The target was a TlpA disulfide reductase family protein from Bacillaceae. The site lay mainly along two of its helices and the adjoining loops, where hydrophobic side chains sat among serines and other polar residues.

Target sequence: MEQTPSFCLKKYRTDESICLTDYKEKPVLIHLWVAWCPDCIREIPLIEQFHRSISSDDFVILTVNVTGREGTTEQRDKFIKNLSLSVPVLIDEGTTVYDQFGCQSVPTTILLDRKHNIIETYTDRNRFQDILSGISKQLAIRKA

Starting minibinder, 90 residues long: HDSESSPSIRFLLFLLREMLDEFQEEEKDSSEGNEEQLEIIELLQQLIDAIENGEDEEAVEELFEKLLERIKDFGNFFLLAYIFRRFMRQ

Every structure and every effect on binding described here was computed, not measured.

In the starting binder's first helix, Pro7 rested against target Arg52, Phe11 against target Gln49, Phe50 and Ser53, and Phe14 against target Leu46 and Phe128, while Glu18 hydrogen-bonded to target Gln129. The fourth helix and its preceding loop supplied the rest of the interface, from Gly75 to Arg86. Each trial made substitutions in the incumbent, the best binder so far, and was compared with it. Residues below are the binder's unless marked as the target's.

In trial 1, given Ser3 to Gln and Asn76 to Leu, the model expected essentially unaltered binding. Leu76 traded a hydrogen bond to the backbone of target Ser133 for packing against target Leu132 and Ser133, perhaps an even exchange. Position 3, in a loop, made no lasting contact either way. The starting design stayed.

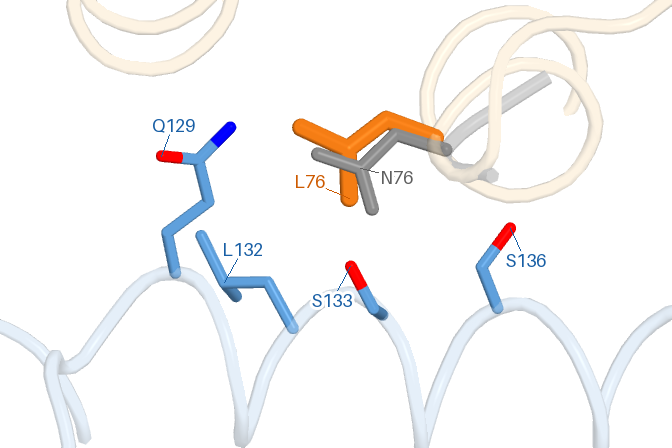
Asn76 to Leu beside target Gln129, Leu132, Ser133 and Ser136, with the old side chain gray, the new one orange and target residues blue. Dashes in these pictures mark polar contacts in a single prediction; the description keeps to bonds found in a majority of the models.

In trial 2, Ser8 to Gln, Leu79 to Phe and Arg86 to Gln appeared to leave the modelled binder far worse at binding, with no reliable placement on the target. Leu79 had nestled against target Leu132, Ser136 and Leu139, and Arg86 had lain along target Ser53 to Ser55. An oversized ring or the loss of arginine's reach could have been responsible, but neither was tested alone.

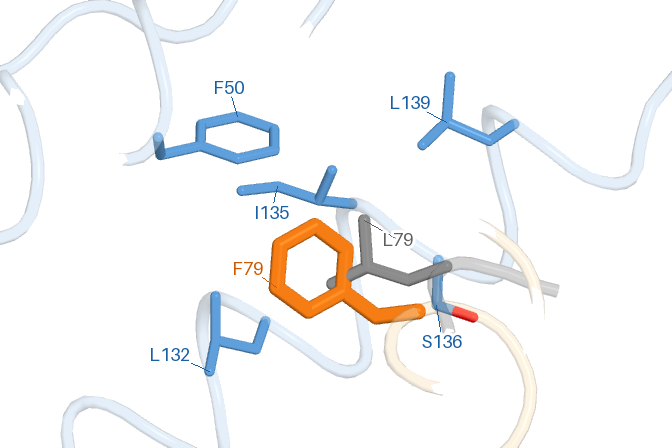
Leu79 to Phe among target Phe50, Leu132, Ile135, Ser136 and Leu139.

Once trial 3 put Ser8 to Ile in the sequence, predicted affinity was higher. Serine in this first-helix position had only grazed target Ser53, whereas isoleucine packed against it, probably because the larger side chain closed a gap. This variant became the incumbent.

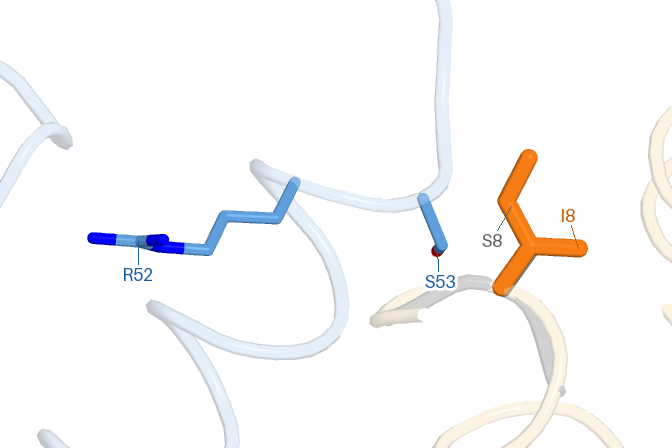
Ser8 to Ile beside target Arg52 and Ser53.

The affinity of trial 4's Leu15 to Ala variant was estimated to be far below the incumbent's, and its bound position became uncertain. Leu15 had merely brushed target Leu132, so direct contact did not explain the size of the loss. Its bulk may have supported neighbouring interface residues or the binder's fold.

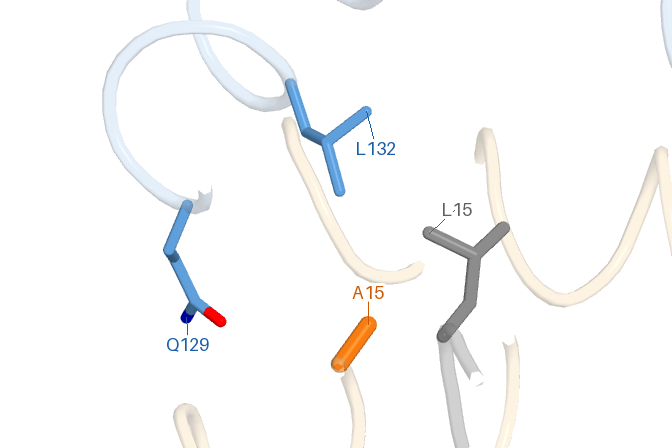
Leu15 to Ala near target Gln129 and Leu132.

Trial 5 evaluated Leu15 to Ile, Gly75 to Met, Phe78 to Trp and Arg86 to Gln, and the prediction was a much looser binder. No dependable complex emerged. Gly75 and Phe78 had both hydrogen-bonded through their backbones to target Ser136, a close approach that larger side chains might have disturbed. The changes at 15 and 86 were equally possible causes.

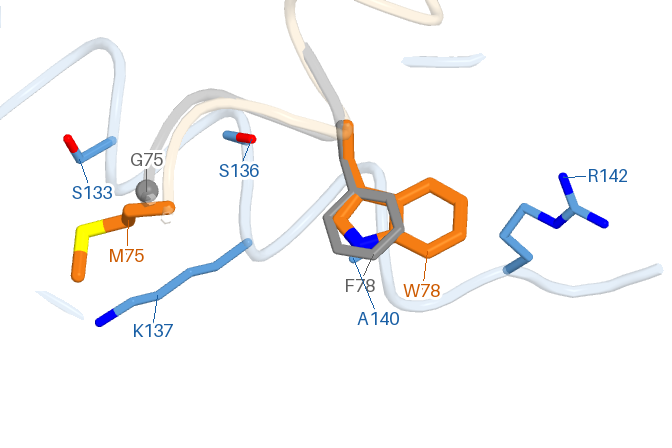
Phe78 to Trp and Gly75 to Met with target Ser133, Ser136, Lys137, Ala140 and Arg142.

Given Tyr82 to Ile alone in trial 6, the model expected sharply diminished binding and could no longer place the binder with confidence. This fourth-helix tyrosine had packed against target Ile54, Asp58 and Leu139 while hydrogen-bonding to target Asp58 and the backbone of target Ser55. Isoleucine lacks both ring and hydroxyl, which probably made it a poor match for this partly greasy, partly polar spot.

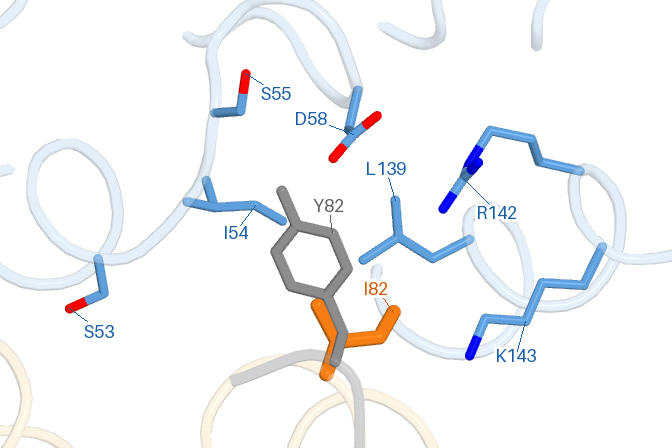
Tyr82 to Ile with target residues including Ile54, Ser55, Asp58 and Leu139.

In trial 7, Pro7 to Asn, Gly75 to Pro and Phe78 to Ala appeared to make the modelled binder better at binding. Asn7 still leaned on target Arg52 and made a backbone hydrogen bond to target Ser53. Positions 75 and 78 kept their backbone bonds to target Ser136, Ala78 still reached target Ala140, and Asn76 gained a hydrogen bond to target Ser133. Proline may have stiffened the loop, though no substitution could be credited individually. All three were carried forward.

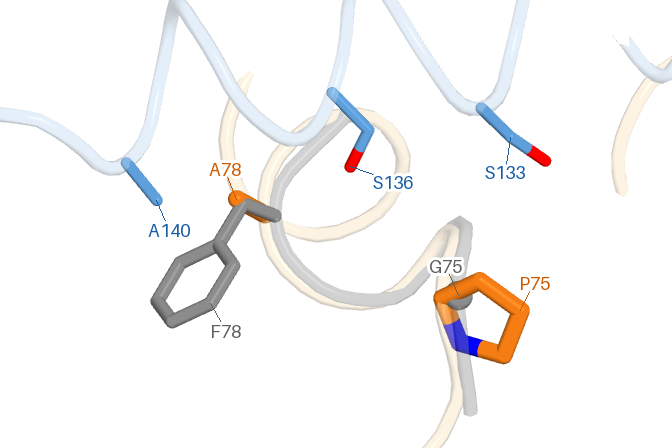
Phe78 to Ala and Gly75 to Pro beside target Ser133, Ser136 and Ala140.

With Glu4 to Gln, Leu12 to Ile, Asn76 to Leu and Phe84 to His in place for trial 8, computed affinity was about unchanged. Gln4 gained a hydrogen bond to the backbone of target Arg52, and Leu76 met target Leu132. Possibly offsetting this, the bond to target Ser133 vanished and Leu79 lost touch with target Leu139. Positions 12 and 84 had no consistent target partner. The incumbent remained.

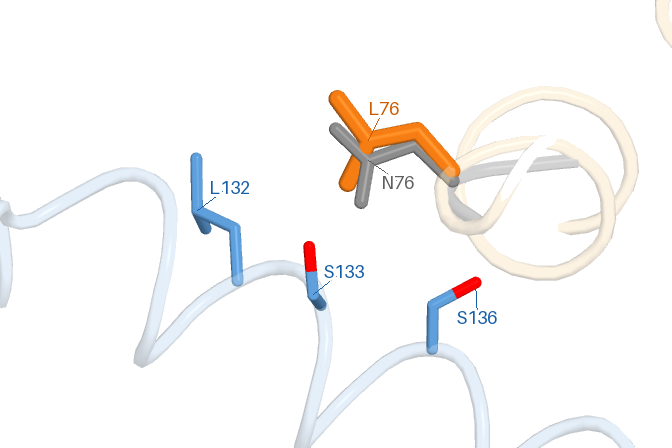
Asn76 to Leu with target Leu132, Ser133 and Ser136.

For trial 9's variant, Asn76 to Leu with Ile83 to Leu, affinity was estimated to exceed the incumbent's. Leu76 again exchanged its hydrogen bond for contact with target Leu132, and Leu83 stayed against target Ser53. Meanwhile, Phe11 extended its packing to target Phe128 and Leu132. Since the earlier Leu76 variants had been neutral, the different branching at 83 may have helped the helices settle, alone or together with Leu76. Both substitutions were kept.

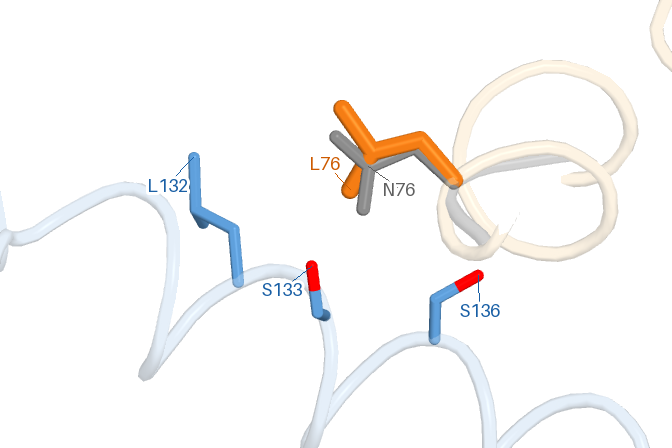
Asn76 to Leu next to target Leu132, Ser133 and Ser136.

Trial 10 tested Phe77 to Leu and Tyr82 to Arg, giving a binder predicted to be far looser, with no trustworthy bound arrangement. Phe77 had only skimmed target Ser136, making the lost tyrosine the likelier cause. Arginine could in principle pair with target Asp58, but would not reproduce the ring's packing.

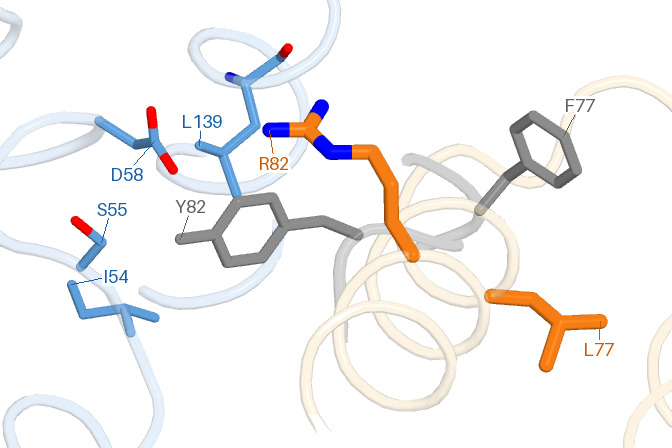
Tyr82 to Arg and Phe77 to Leu, overlaid on the earlier design's pose, with target Ile54, Ser55, Asp58 and Leu139.

Given Ile8 to His, Tyr82 to Met and Leu83 to His in trial 11, the model expected greatly diminished binding. Met82 still touched target Ile54 and Leu139 but lacked tyrosine's hydrogen bonds, hinting that hydrophobic contact was not enough there. His8 scarcely reached target Ser53, Phe11 lost target Phe128, and Arg86 lost target Ile54 and Ser55. New hydrogen bonds from His83 to target Ser53 apparently did not compensate.

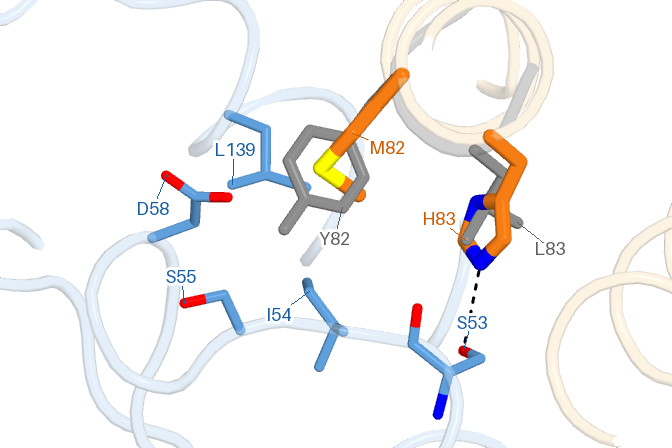
Tyr82 to Met and Leu83 to His with target Ser53, Ile54, Ser55, Asp58 and Leu139.

In trial 12, Leu15 to Met, Glu18 to Met, Ala81 to Arg and Arg89 to Ala appeared to improve modelled binding. Met18 replaced a hydrogen bond to target Gln129 with packing against target Gln129 and Leu132, plausibly extending the hydrophobic interface. Met15 touched target Leu132 more lightly than leucine had, but retained the bulk that alanine lacked. Positions 81 and 89 made no persistent target contact. The four were adopted together, their separate contributions unknown.

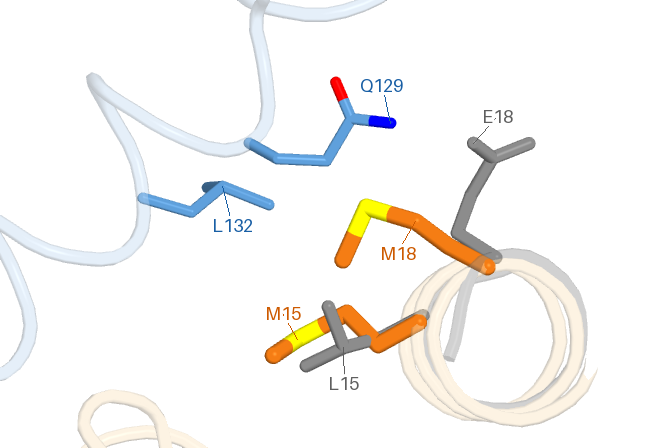
Glu18 to Met and Leu15 to Met beside target Gln129 and Leu132.

Once trial 13 introduced Asn7 to Asp, Ile8 to Phe, Phe14 to Leu and Pro75 to Asp, predicted affinity was far lower. Asp7 formed a salt bridge with target Arg52, Asp75 hydrogen-bonded to target Ser133, and Ala78 reached target Leu139. However, Leu14 gave up the ring's packing against target Leu46 and Phe128, while Leu79, Leu83 and Arg86 parted from target Phe50, Ser53 and Ser55, respectively. The lost packing seemed to outweigh the new polar bonds.

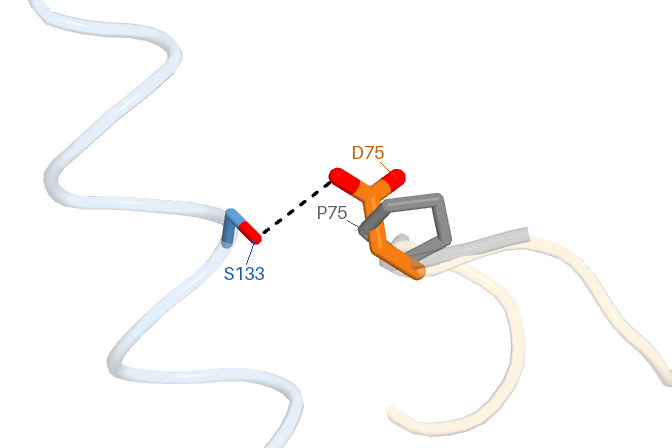
Pro75 to Asp beside target Ser133.

The affinity of trial 14's variant, Tyr82 to Ile with Leu83 to Lys, was estimated to be much lower than the incumbent's, and its placement was unresolved. Ile82 alone had caused a similar drop before, so little could be learned about putting a charge where Leu83 had met target Ser53.

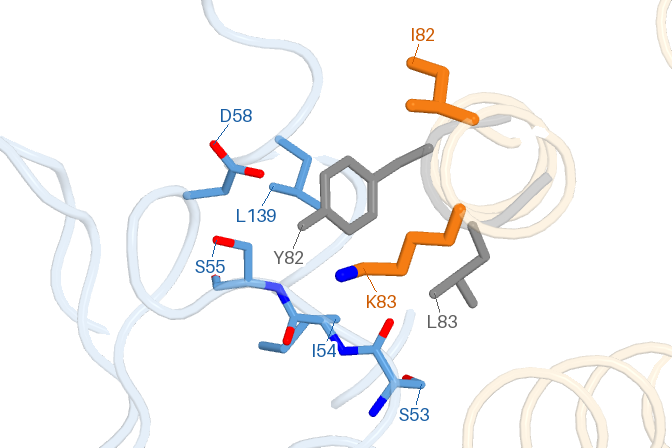
Tyr82 to Ile and Leu83 to Lys, overlaid on the earlier design's pose, with target Ser53, Ile54, Ser55, Asp58 and Leu139.

Trial 15 examined Leu38 to Arg and Phe74 to Asp, and the binder was computed to be about as tight as the incumbent. These positions, in the second helix and a loop, did not engage the target before or after. A hydrogen bond appeared between Glu22 and target Gln129 without evident benefit, and neither substitution was kept.

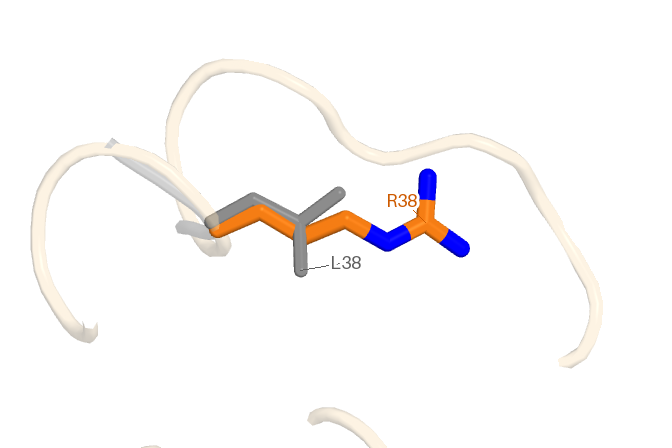
Leu38 to Arg, with no target residue close enough to draw.

Given Lys28 to Ala in trial 16, the model expected roughly unaltered binding. Neither side chain at this first-helix position held a lasting contact with the target, and the incumbent stood.

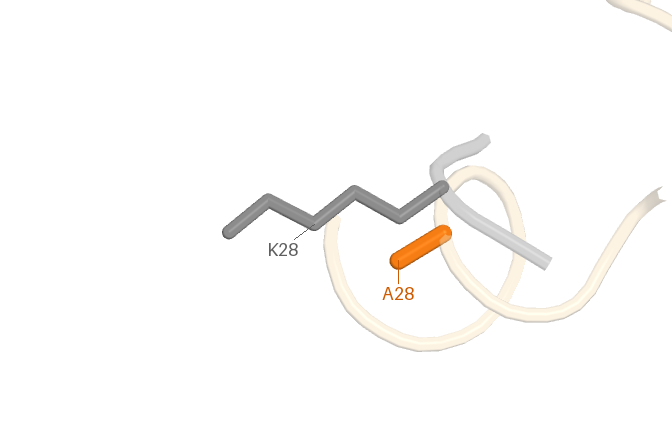
Lys28 to Ala, with every target residue too distant to be shown.

The best design overall was therefore that of trial 12, which accumulated the substitutions of trials 3, 7, 9 and 12. Its interface was confidently modelled, with a salt bridge from Glu22 to target Arg127, and it was predicted to bind far better than the start.

Final sequence: HDSESSNIIRFLLFMLRMMLDEFQEEEKDSSEGNEEQLEIIELLQQLIDAIENGEDEEAVEELFEKLLERIKDFPLFALLRYLFRRFMAQ

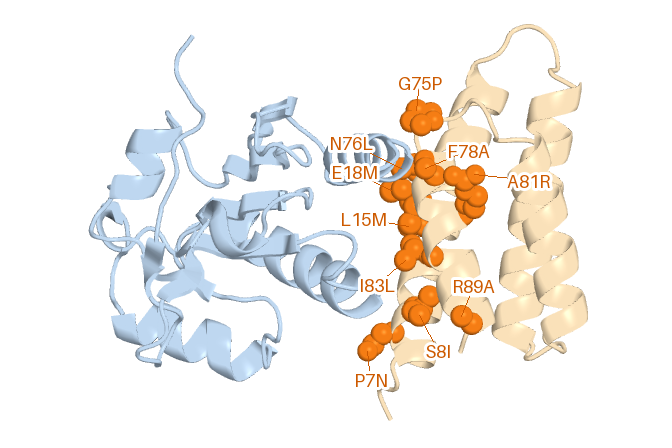
The whole final complex, with the target pale blue, the binder pale orange and side chains that differ from the start as orange spheres.

For this target, the predictions favored a broad hydrophobic face secured by well-placed hydrogen bonds. On the first helix, that meant aromatic Phe11 and Phe14 over target Leu46, Phe50 and Phe128, isoleucine at 8 against target Ser53, and a long nonpolar side chain, leucine or methionine, at 15. On the fourth, it meant Leu79 among target Phe50, Leu132 and Leu139, Arg86 along target Ser53 to Ser55, and above all Tyr82, with its ring for packing and its hydroxyl for bonding to the target's loop. Met18 and Leu76 around target Leu132, Leu83 against target Ser53, and compact Pro75 and Ala78 with their backbones bonded to target Ser136 were favored too, though only in combinations.

The predictions argued most clearly against replacing Tyr82 or shrinking position 15 to alanine. More tentatively, they discouraged a smaller side chain at 14, a larger one at 79, glutamine at 86, and gaining polar bonds at the expense of the central packing.